User: The target is an HTH arsR-type domain-containing protein from bacteria: MHAFDVLGDPVRRRILELLAGGERSAGEIGAIVQDEFGISQPGVSQHLRVLRESGFATVRAAGTRRLYAVDPAPLQEVDVWLGPFRRFWTQRLDALGTEIARGRRARRTAGEAPEEAAGVPGGSPDSPSS

The starting antibody Fv, numbered sequentially along each chain, is: VH: EVQLVESGGGLVQPDGSLRLSCAVSGYSFSSGKGVNWIRQTPGKGLEWVASVYSLGKTYYNPSVKGRITISRDGSKNTFYLQMNSLRAEDTAVYYCAKLFITPGGGLSEVWGQGTLVTVSS VL: DIQLTQSPSSLSASVGDRVTITCRASKSISDDGVNLLNWYQQKPGRAPKLLIYAANFDLSGVPSRFSGSGSGTDFTLTISSLQPEDFATYYCQQRYFYPRTFGQGTKVEIK

Modelled complex:
Amino acid sequence: MHAFDVLGDPVRRRILELLAGGERSAGEIGAIVQDEFGISQPGVSQHLRVLRESGFATVRAAGTRRLYAVDPAPLQEVDVWLGPFRRFWTQRLDALGTEIARGRRARRTAGEAPEEAAGVPGGSPDSPSS
Amino acid sequence: EVQLVESGGGLVQPDGSLRLSCAVSGYSFSSGKGVNWIRQTPGKGLEWVASVYSLGKTYYNPSVKGRITISRDGSKNTFYLQMNSLRAEDTAVYYCAKLFITPGGGLSEVWGQGTLVTVSS
Amino acid sequence: DIQLTQSPSSLSASVGDRVTITCRASKSISDDGVNLLNWYQQKPGRAPKLLIYAANFDLSGVPSRFSGSGSGTDFTLTISSLQPEDFATYYCQQRYFYPRTFGQGTKVEIK
């Protein structure tokens, strides 16, 4: 199952959030998820199985308890996938700084459609408005 | 800290109606999280009545299904238990209860003080 | 519906005694190693208090003398050294099936 298919389910996202702060027993996860979503315990166990089989979570025995923890590897794949998009955050910040320093450009002028064609590497976004 | 306060109990005649409220306050993490209603009769012990969950899913004890409706006021963190066609066996102290995650990451369950419903003959 | 049968219905014990209360479910309430049986303590005039979650998960603020064990259909609450403040009624609850159900209670009296 692809990482985004796993993360597409709100219950599985919530379980991963609960595990972000540390290990939790299967019983603790069950309590929280049942109380938040109203699904059955077999439903919780199915989500935990998907998380184990997809590599998002690991489980270890600690006495009579089963402790779940997040495995970051599939989340790192999502992070890699996000890489090309991070420039929209950085570029937006850079563009704001550039617009403050430089002011307007003729970027909307038609003949300079070259400025649109200059799909400009990095620096001339529109000024934001509400 | 998180507190739950039930209200709306009282004396009602058979086949009457009553609306109970559960107000959630403190540590406010969610309009959208659910609540559980539990009742206790003298000498009979504890009985789960109904639950509502954050996605709006509801469950009812078969003993009260069709007569009791659970609902929520999302703007005020208040939950309601509408009770219709009341019977003598509905006489009980009614509690609301909520499981939550403490700031330290642990589990806690908070109950209200209870509100008494008496269905007199 | 899942019946939970507690034993005994009542008991008297002295301070310092080891007390054991059992809860038997009419059907297994275990899933993937999770045993969805809770224990509650209730003192007169007060709301119930959750002591043990999921058979053996201890909660913050609960004295260490309280412990839970068991799996499947058979569960036990143990008070290792009974204290005067432990006078109460104890209930088990299952959360595996709807309707959620409670045991009939065990009243603990201290002599």
């Amino acid at each position: 199952m692809h990482a985004f298919d796993v993360l597409g389910d709100p219950v599985r996202r919530r379980i991963l959030e609960l595990l972000a702060g540390g290990e939790r027993s299967a019983g603790e996860i069950g309590a929280i998820v049942q109380d938040e979503f109203g699904i059955s315990q077999p439903g919780v166990s199915q989500h935990l199985r998907v998380l184990r089989e997809s590599g998002f979570a690991t489980v270890r025995a600690a006495g009579t308890r089963r402790l779940y923890a997040v495995d970051p590897a599939p989340l790192q794949e999502v992070d890699v996938w996000l890489g090309p998009f991070r420039r929209f955050w950085t570029q937006r910040l850079d563009a704001l700084g550039t617009e403050i320093a430089r002011g307007r450009r003729a970027r909307r002028t038609a003949g300079e459609a070259p400025e649109e064609a200059a799909g400009v590497p990095g620096g001339s976004p529109d000024s934001p408005s509400s | 800290e998180v507190q739950l306060v039930e209200s709306g109990g009282g004396l009602v005649q058979p086949d009457g109606s009553l609306r109970l409220s559960c107000a959630v306050s403190g540590y406010s993490f969610s309009s959208g999280k659910g609540v559980n209603w539990i009742r206790q009769t003298p000498g009979k012990g504890l009985e789960w009545v109904a639950s509502v969950y954050s996605l709006g899913k509801t469950y009812y004890n078969p003993s009260v299904k069709g007569r009791i409706t659970i609902s929520r006021d999302g703007s005020k963190n208040t939950f309601y238990l509408q009770m219709n066609s009341l019977r003598a066996e509905d006489t009980a102290v009614y509690y609301c209860a909520k499981l939550f995650i403490t700031p330290g990451g642990g589990l806690s369950e908070v109950w209200g003080q209870g509100t008494l419903v008496t269905v007199s003959s | 519906d899942i019946q939970l049968t507690q034993s005994p219905s009542s008991l008297s014990a002295s301070v310092g005694d080891r007390v054991t209360i059992t809860c038997r479910a009419s059907k297994s309430i275990s899933d993937d190693g999770v045993n969805l049986l809770n224990w509650y303590q209730q003192k007169p005039g007060r709301a119930p208090k959750l002591l043990i979650y999921a058979a053996n998960f201890d909660l913050s603020g609960v004295p260490s003398r309280f412990s839970g064990s068991g799996s499947g259909t058979d569960f036990t609450l143990t008070i290792s050294s009974l204290q005067p403040e432990d006078f109460a009624t104890y209930y088990c609850q299952q959360r595996y099936f709807y309707p959620r159900t409670f045991g009939q209670g065990t009243k603990v009296e201290i002599k």

Reply: Every structure and binding effect here is a prediction, and none should be taken as an experimental result.

User: Is binding better after swapping light valine 34 to isoleucine and light arginine 100 to tryptophan, or not?

Reply: No, it's predicted to be worse. Light Val34 rests against the target's Ala26, Gly27 and Gln41, and light Arg100 hydrogen bonds to target Gln34. With both swaps, the antibody cannot be placed reliably on the target, so the new contacts are unknown and neither swap can be singled out. The starting design stays.

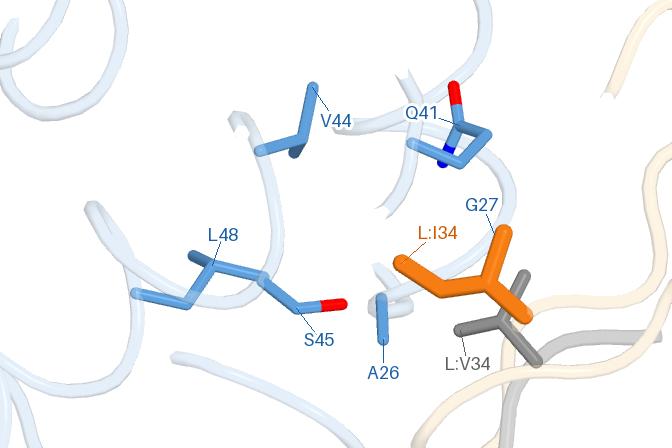
Light valine 34 to isoleucine, with the old side chain in gray, the new one in orange and target residues, including Ala26, Gly27 and Gln41, in blue. Here and below, any dashes link polar atoms that lie close in one sampled model; the text counts only contacts that most of the models share.

User: Can you tell me whether light arginine 100 to leucine, alone, improves or worsens binding?

Reply: It worsens predicted binding, and again the antibody's placement is uncertain. Leucine's side chain cannot hydrogen bond to target Gln34. Both variants that replace this arginine fare worse, which suggests its long polar side chain is useful in the starting design. Light Arg100 stays.

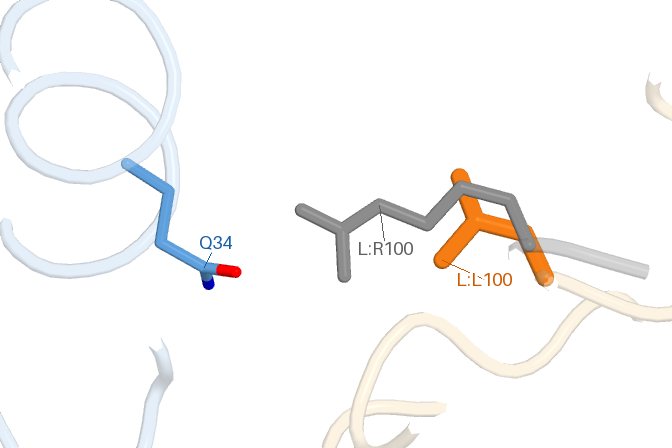
Light arginine 100 to leucine, shown with target Gln34.

User: Tell me if heavy lysine 33 to aspartate compromises binding.

Reply: No, predicted binding is intact and about the same. In the first heavy-chain binding loop, Lys33 forms a salt bridge with target Glu36 but also lies near the positive target Arg14. Aspartate makes no lasting contact, so losing an attraction and a repulsion may even out. Elsewhere, light Tyr98 gains a hydrogen bond to the backbone of target Gly38, while heavy Leu55 leaves target Phe37. The swap isn't kept.

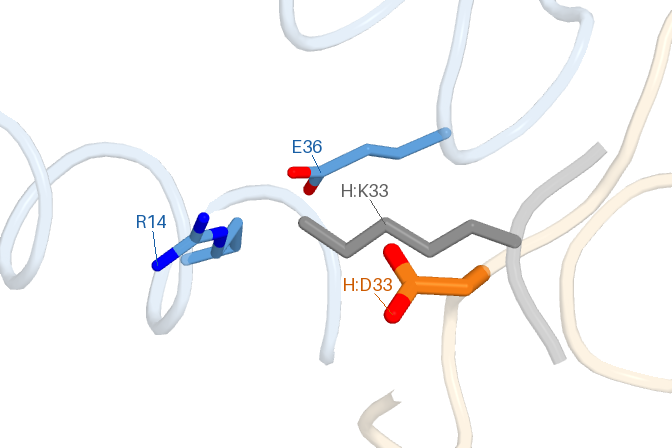
Heavy lysine 33 to aspartate, shown with target Arg14 and Glu36.

User: Can the heavy glycine 34 to proline variant out-bind the best design so far?

Reply: No, it's predicted to fall far short. Heavy Gly34 has no stable contact with the target, and the variant gives no trustworthy bound structure, so contacts don't explain the drop. The loop may need a backbone shape that glycine allows and proline's ring forbids. Glycine stays.

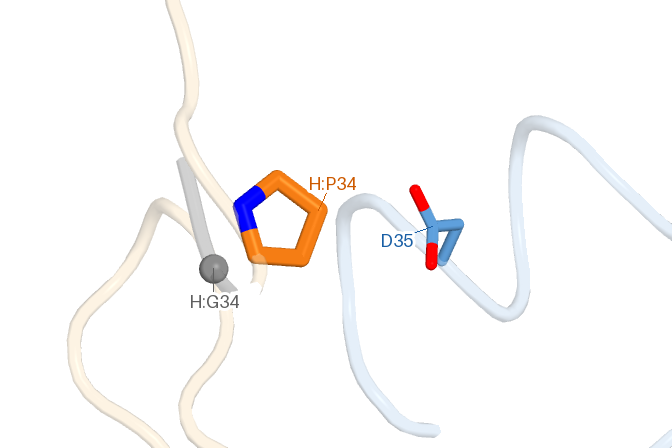
Heavy glycine 34 to proline, shown with target Asp35.

User: Is the heavy serine 54 to isoleucine variant a stronger binder?

Reply: Yes, it's predicted to be stronger. Ser54, in the second heavy loop, hydrogen bonds to the backbone of target Glu36. Isoleucine gives up the hydroxyl but keeps the backbone-to-backbone bond and settles against target Glu36 and Phe37. That nonpolar packing seems to outweigh the losses elsewhere: heavy Leu55 leaves target Phe37, and light Asn56 and Arg100 lose their hydrogen bonds to target Thr64 and Gln34, respectively. This becomes the best design so far.

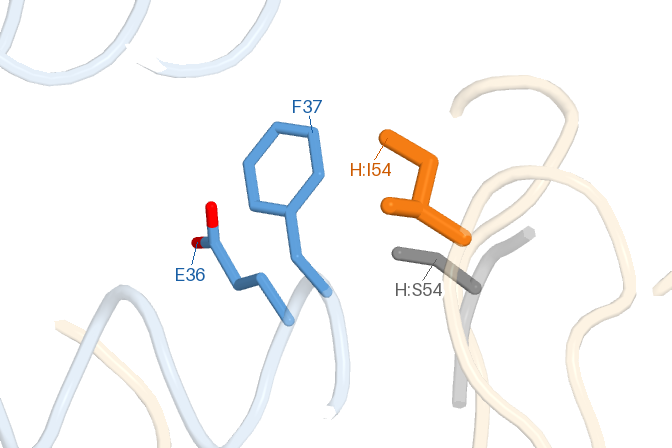
Heavy serine 54 to isoleucine, shown with target Glu36 and Phe37.

User: Is binding better after heavy leucine 107 to isoleucine, or not?

Reply: Better, yes, as modelled. From the third heavy loop, either side chain lies against target Glu28 and Ile32, but isoleucine branches nearer the backbone, and the antibody shifts on the target. Light Leu36 now reaches target Gln34, and heavy Glu109 approaches the similarly negative target Asp35. Heavy Lys33 moves away from target Arg14 and loses its salt bridge to target Glu36. These mixed changes offer no clear cause, though a better shape fit is plausible. The swap is carried forward.

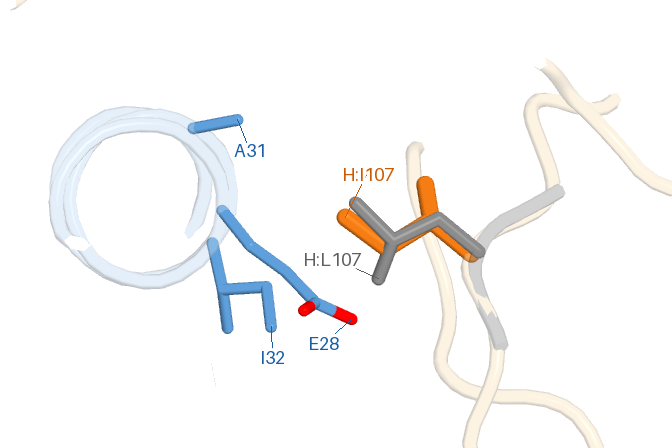
Heavy leucine 107 to isoleucine, shown with target Glu28, Ala31 and Ile32.

User: Can you tell me whether light leucine 36 to serine, together with light asparagine 56 to aspartate, improves or worsens binding?

Reply: The pair improves predicted binding. In the first light loop, Leu36 leans on target Gln34 and Gln41, which the smaller serine only grazes. In the second, Asp56 keeps asparagine's backbone hydrogen bond to target Arg65 and adds a salt bridge to it. Light Asp32 also pairs with target Arg52, light Tyr96 forms a backbone hydrogen bond with target Gln41, and light Phe97 meets target Ser40. Matching the arginine's charge is an appealing explanation, but the swaps' effects can't be separated. Both are kept.

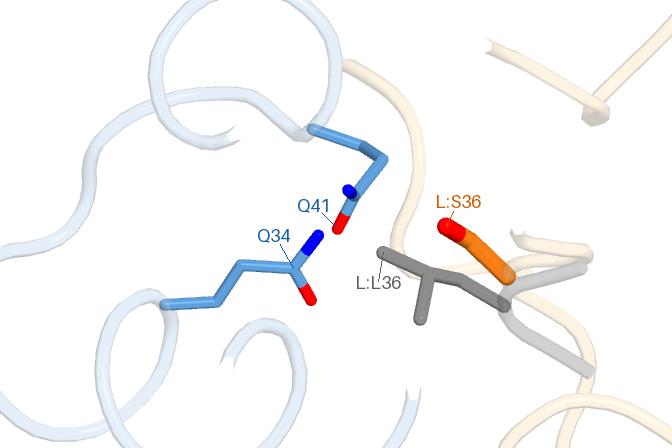
Light leucine 36 to serine, shown with target Gln34 and Gln41.

User: Tell me if light phenylalanine 57 to asparagine compromises binding.

Reply: No, binding is expected to stay about level. The ring of light Phe57 covers target Ser25, Gly27 and Arg65. Asparagine instead hydrogen bonds to that serine, and light Asp56 gains a hydrogen bond to target Thr64. Polar contacts appear to make up for the lost packing, but with no gain, phenylalanine stays.

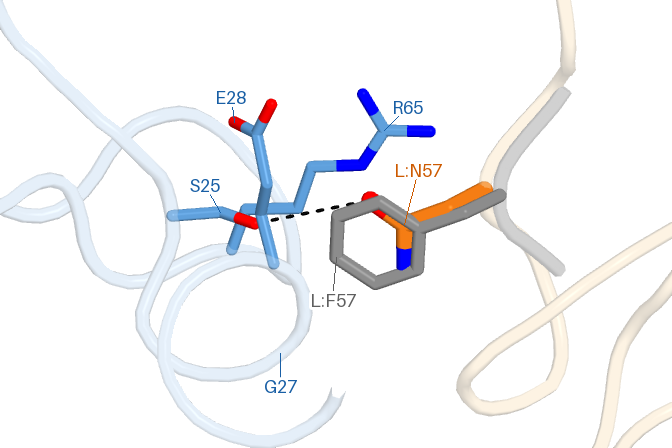
Light phenylalanine 57 to asparagine, shown with target Ser25, Gly27, Glu28 and Arg65.

User: Can the heavy isoleucine 101 to valine variant out-bind the best design so far?

Reply: No, the prediction is a tie. Ile101, in the third heavy loop, touches target Ile32, and so does the shorter valine, suggesting the extra carbon is dispensable. Light Asp32 loses its salt bridge to target Arg52 at no evident cost. Isoleucine is retained.

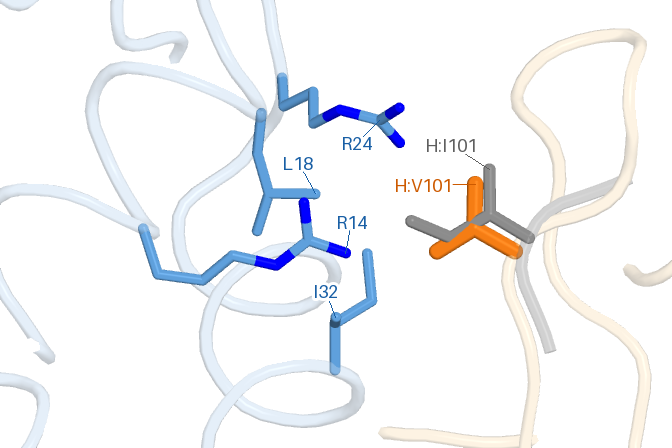
Heavy isoleucine 101 to valine, shown with target Arg14, Leu18, Arg24 and Ile32.

User: Is the heavy isoleucine 101 to glutamate variant a stronger binder?

Reply: No, it's computed to be weaker. Glutamate keeps the contact with target Ile32, reaches target Leu18 and forms salt bridges with target Arg14 and Arg24, while light Asp32 loses a backbone hydrogen bond to target Arg66. The contacts look mostly favorable and don't account for the result. Since valine is tolerated, the cost may lie in stripping water from a charged group beside nonpolar residues. The swap is dropped.

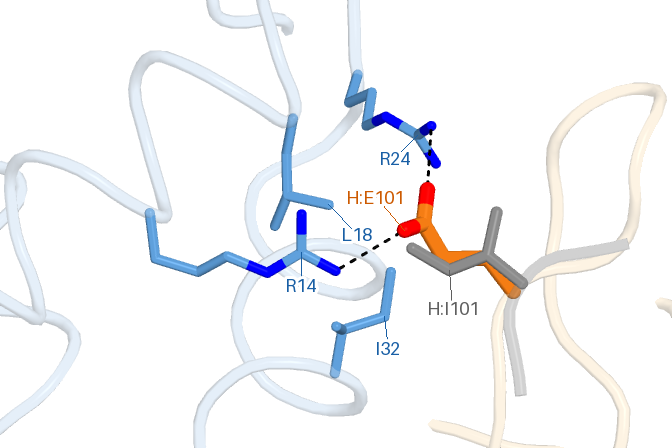
Heavy isoleucine 101 to glutamate, shown with target Arg14, Leu18, Arg24 and Ile32.

User: Is binding better after light arginine 95 to lysine, or not?

Reply: Yes, it's predicted to be better. Both residues reach from the third light loop to form a salt bridge with target Asp35. With lysine, light Asp31 gains contact with target Gln41, while light Tyr96 loses its backbone bond to that residue, and light Asp32 loses its salt bridge to target Arg52 and backbone bond to target Arg66. Lysine's smaller charged tip may fit more easily, but the contacts don't settle the reason. This is now the best design so far.

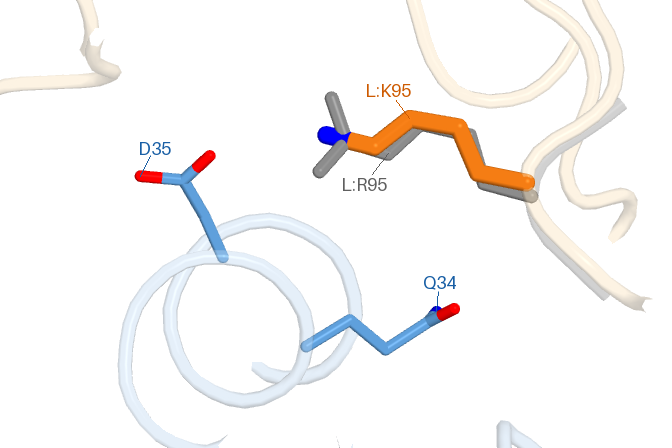
Light arginine 95 to lysine, shown with target Gln34 and Asp35.

User: Can you tell me whether heavy isoleucine 107 to tyrosine improves or worsens binding?

Reply: It greatly worsens predicted binding. Isoleucine sits against target Glu28 and Ile32, whereas tyrosine lies on target Ala31. Heavy Leu99 loses its hold on target Ala31 and Ile32, and heavy Lys98 loses its salt bridge to target Asp35. The bulky ring probably pries the third heavy loop off this helix. New contacts from heavy Lys33 to target Glu36 and heavy Tyr59 to target Gly38 don't compensate, so isoleucine stays.

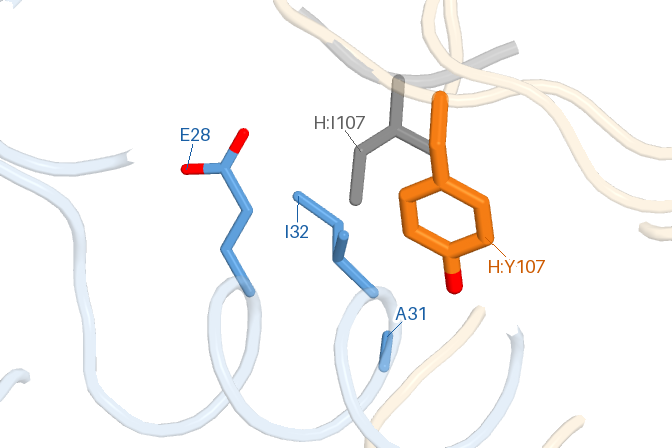
Heavy isoleucine 107 to tyrosine, shown with target Glu28, Ala31 and Ile32.

User: Tell me if heavy lysine 33 to arginine compromises binding.

Reply: No, modelled binding is essentially unchanged. Arginine restores the salt bridge to target Glu36 that lysine no longer makes, but it too sits near the positive target Arg14. As with aspartate, the mixed charges here may leave little to gain. Lysine stays.

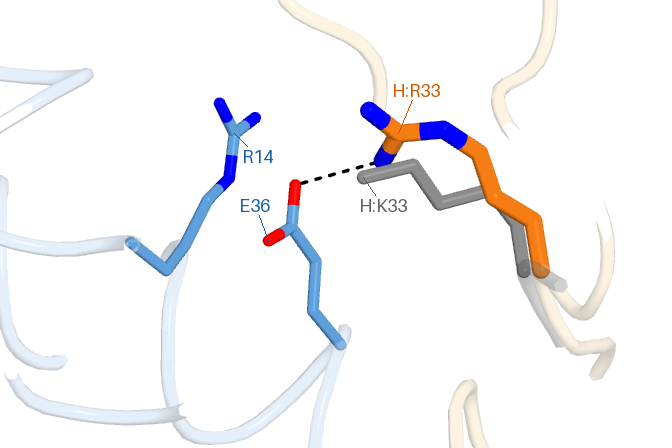
Heavy lysine 33 to arginine, shown with target Arg14 and Glu36.

User: Can the light aspartate 56 to glycine variant out-bind the best design so far?

Reply: No, it's expected to fall short. Glycine loses both the salt bridge and the backbone hydrogen bond to target Arg65. Light Phe57 also leaves target Gly27, and light Asp31 leaves target Gln41, though heavy Glu109 moves clear of target Asp35. This suggests light Asp56 anchors its loop, although it doesn't show how much aspartate gains over the original asparagine. Aspartate stays.

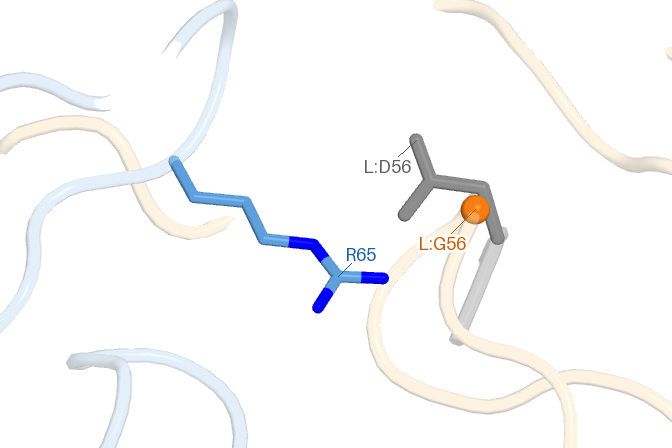
Light aspartate 56 to glycine, shown with target Arg65.

User: Which design is best overall?

Reply: It combines heavy Ile54 and Ile107 with light Ser36, Asp56 and Lys95. It is predicted to bind far better than the start, with a confidently modelled interface: VH: EVQLVESGGGLVQPDGSLRLSCAVSGYSFSSGKGVNWIRQTPGKGLEWVASVYILGKTYYNPSVKGRITISRDGSKNTFYLQMNSLRAEDTAVYYCAKLFITPGGGISEVWGQGTLVTVSS VL: DIQLTQSPSSLSASVGDRVTITCRASKSISDDGVNSLNWYQQKPGRAPKLLIYAADFDLSGVPSRFSGSGSGTDFTLTISSLQPEDFATYYCQQKYFYPRTFGQGTKVEIK

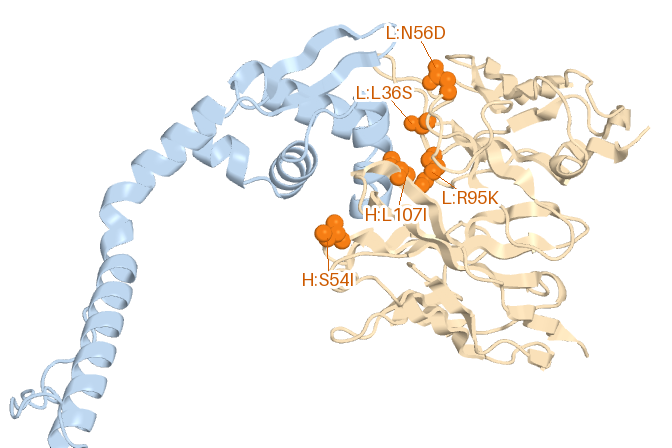
The final complex, with the target in pale blue, the antibody in pale orange and side chains that differ from the start as orange spheres.

User: What does this target want from a binder?

Reply: The predictions favor compact nonpolar side chains along the target helix bearing Glu28 to Phe37: leucine at heavy 99, isoleucine or valine at heavy 101, and isoleucine at heavy 54 and 107, with heavy Tyr53 covering the helix's end. They also favor complementary polar partners, with heavy Asn36, heavy Lys98 and light Lys95 around target Asp35, and light Asp56 and Asp32 facing target Arg65 and Arg66. Light Asp31, Val34 and Tyr96 surround target Gln41. Heavy 33 tolerates either charge, and light 57 accepts phenylalanine or asparagine.

The predictions argue against a bulky ring at heavy 107, proline at heavy 34, a hydrophobic replacement for light Arg100, and a negative charge at heavy 101, even one that forms salt bridges.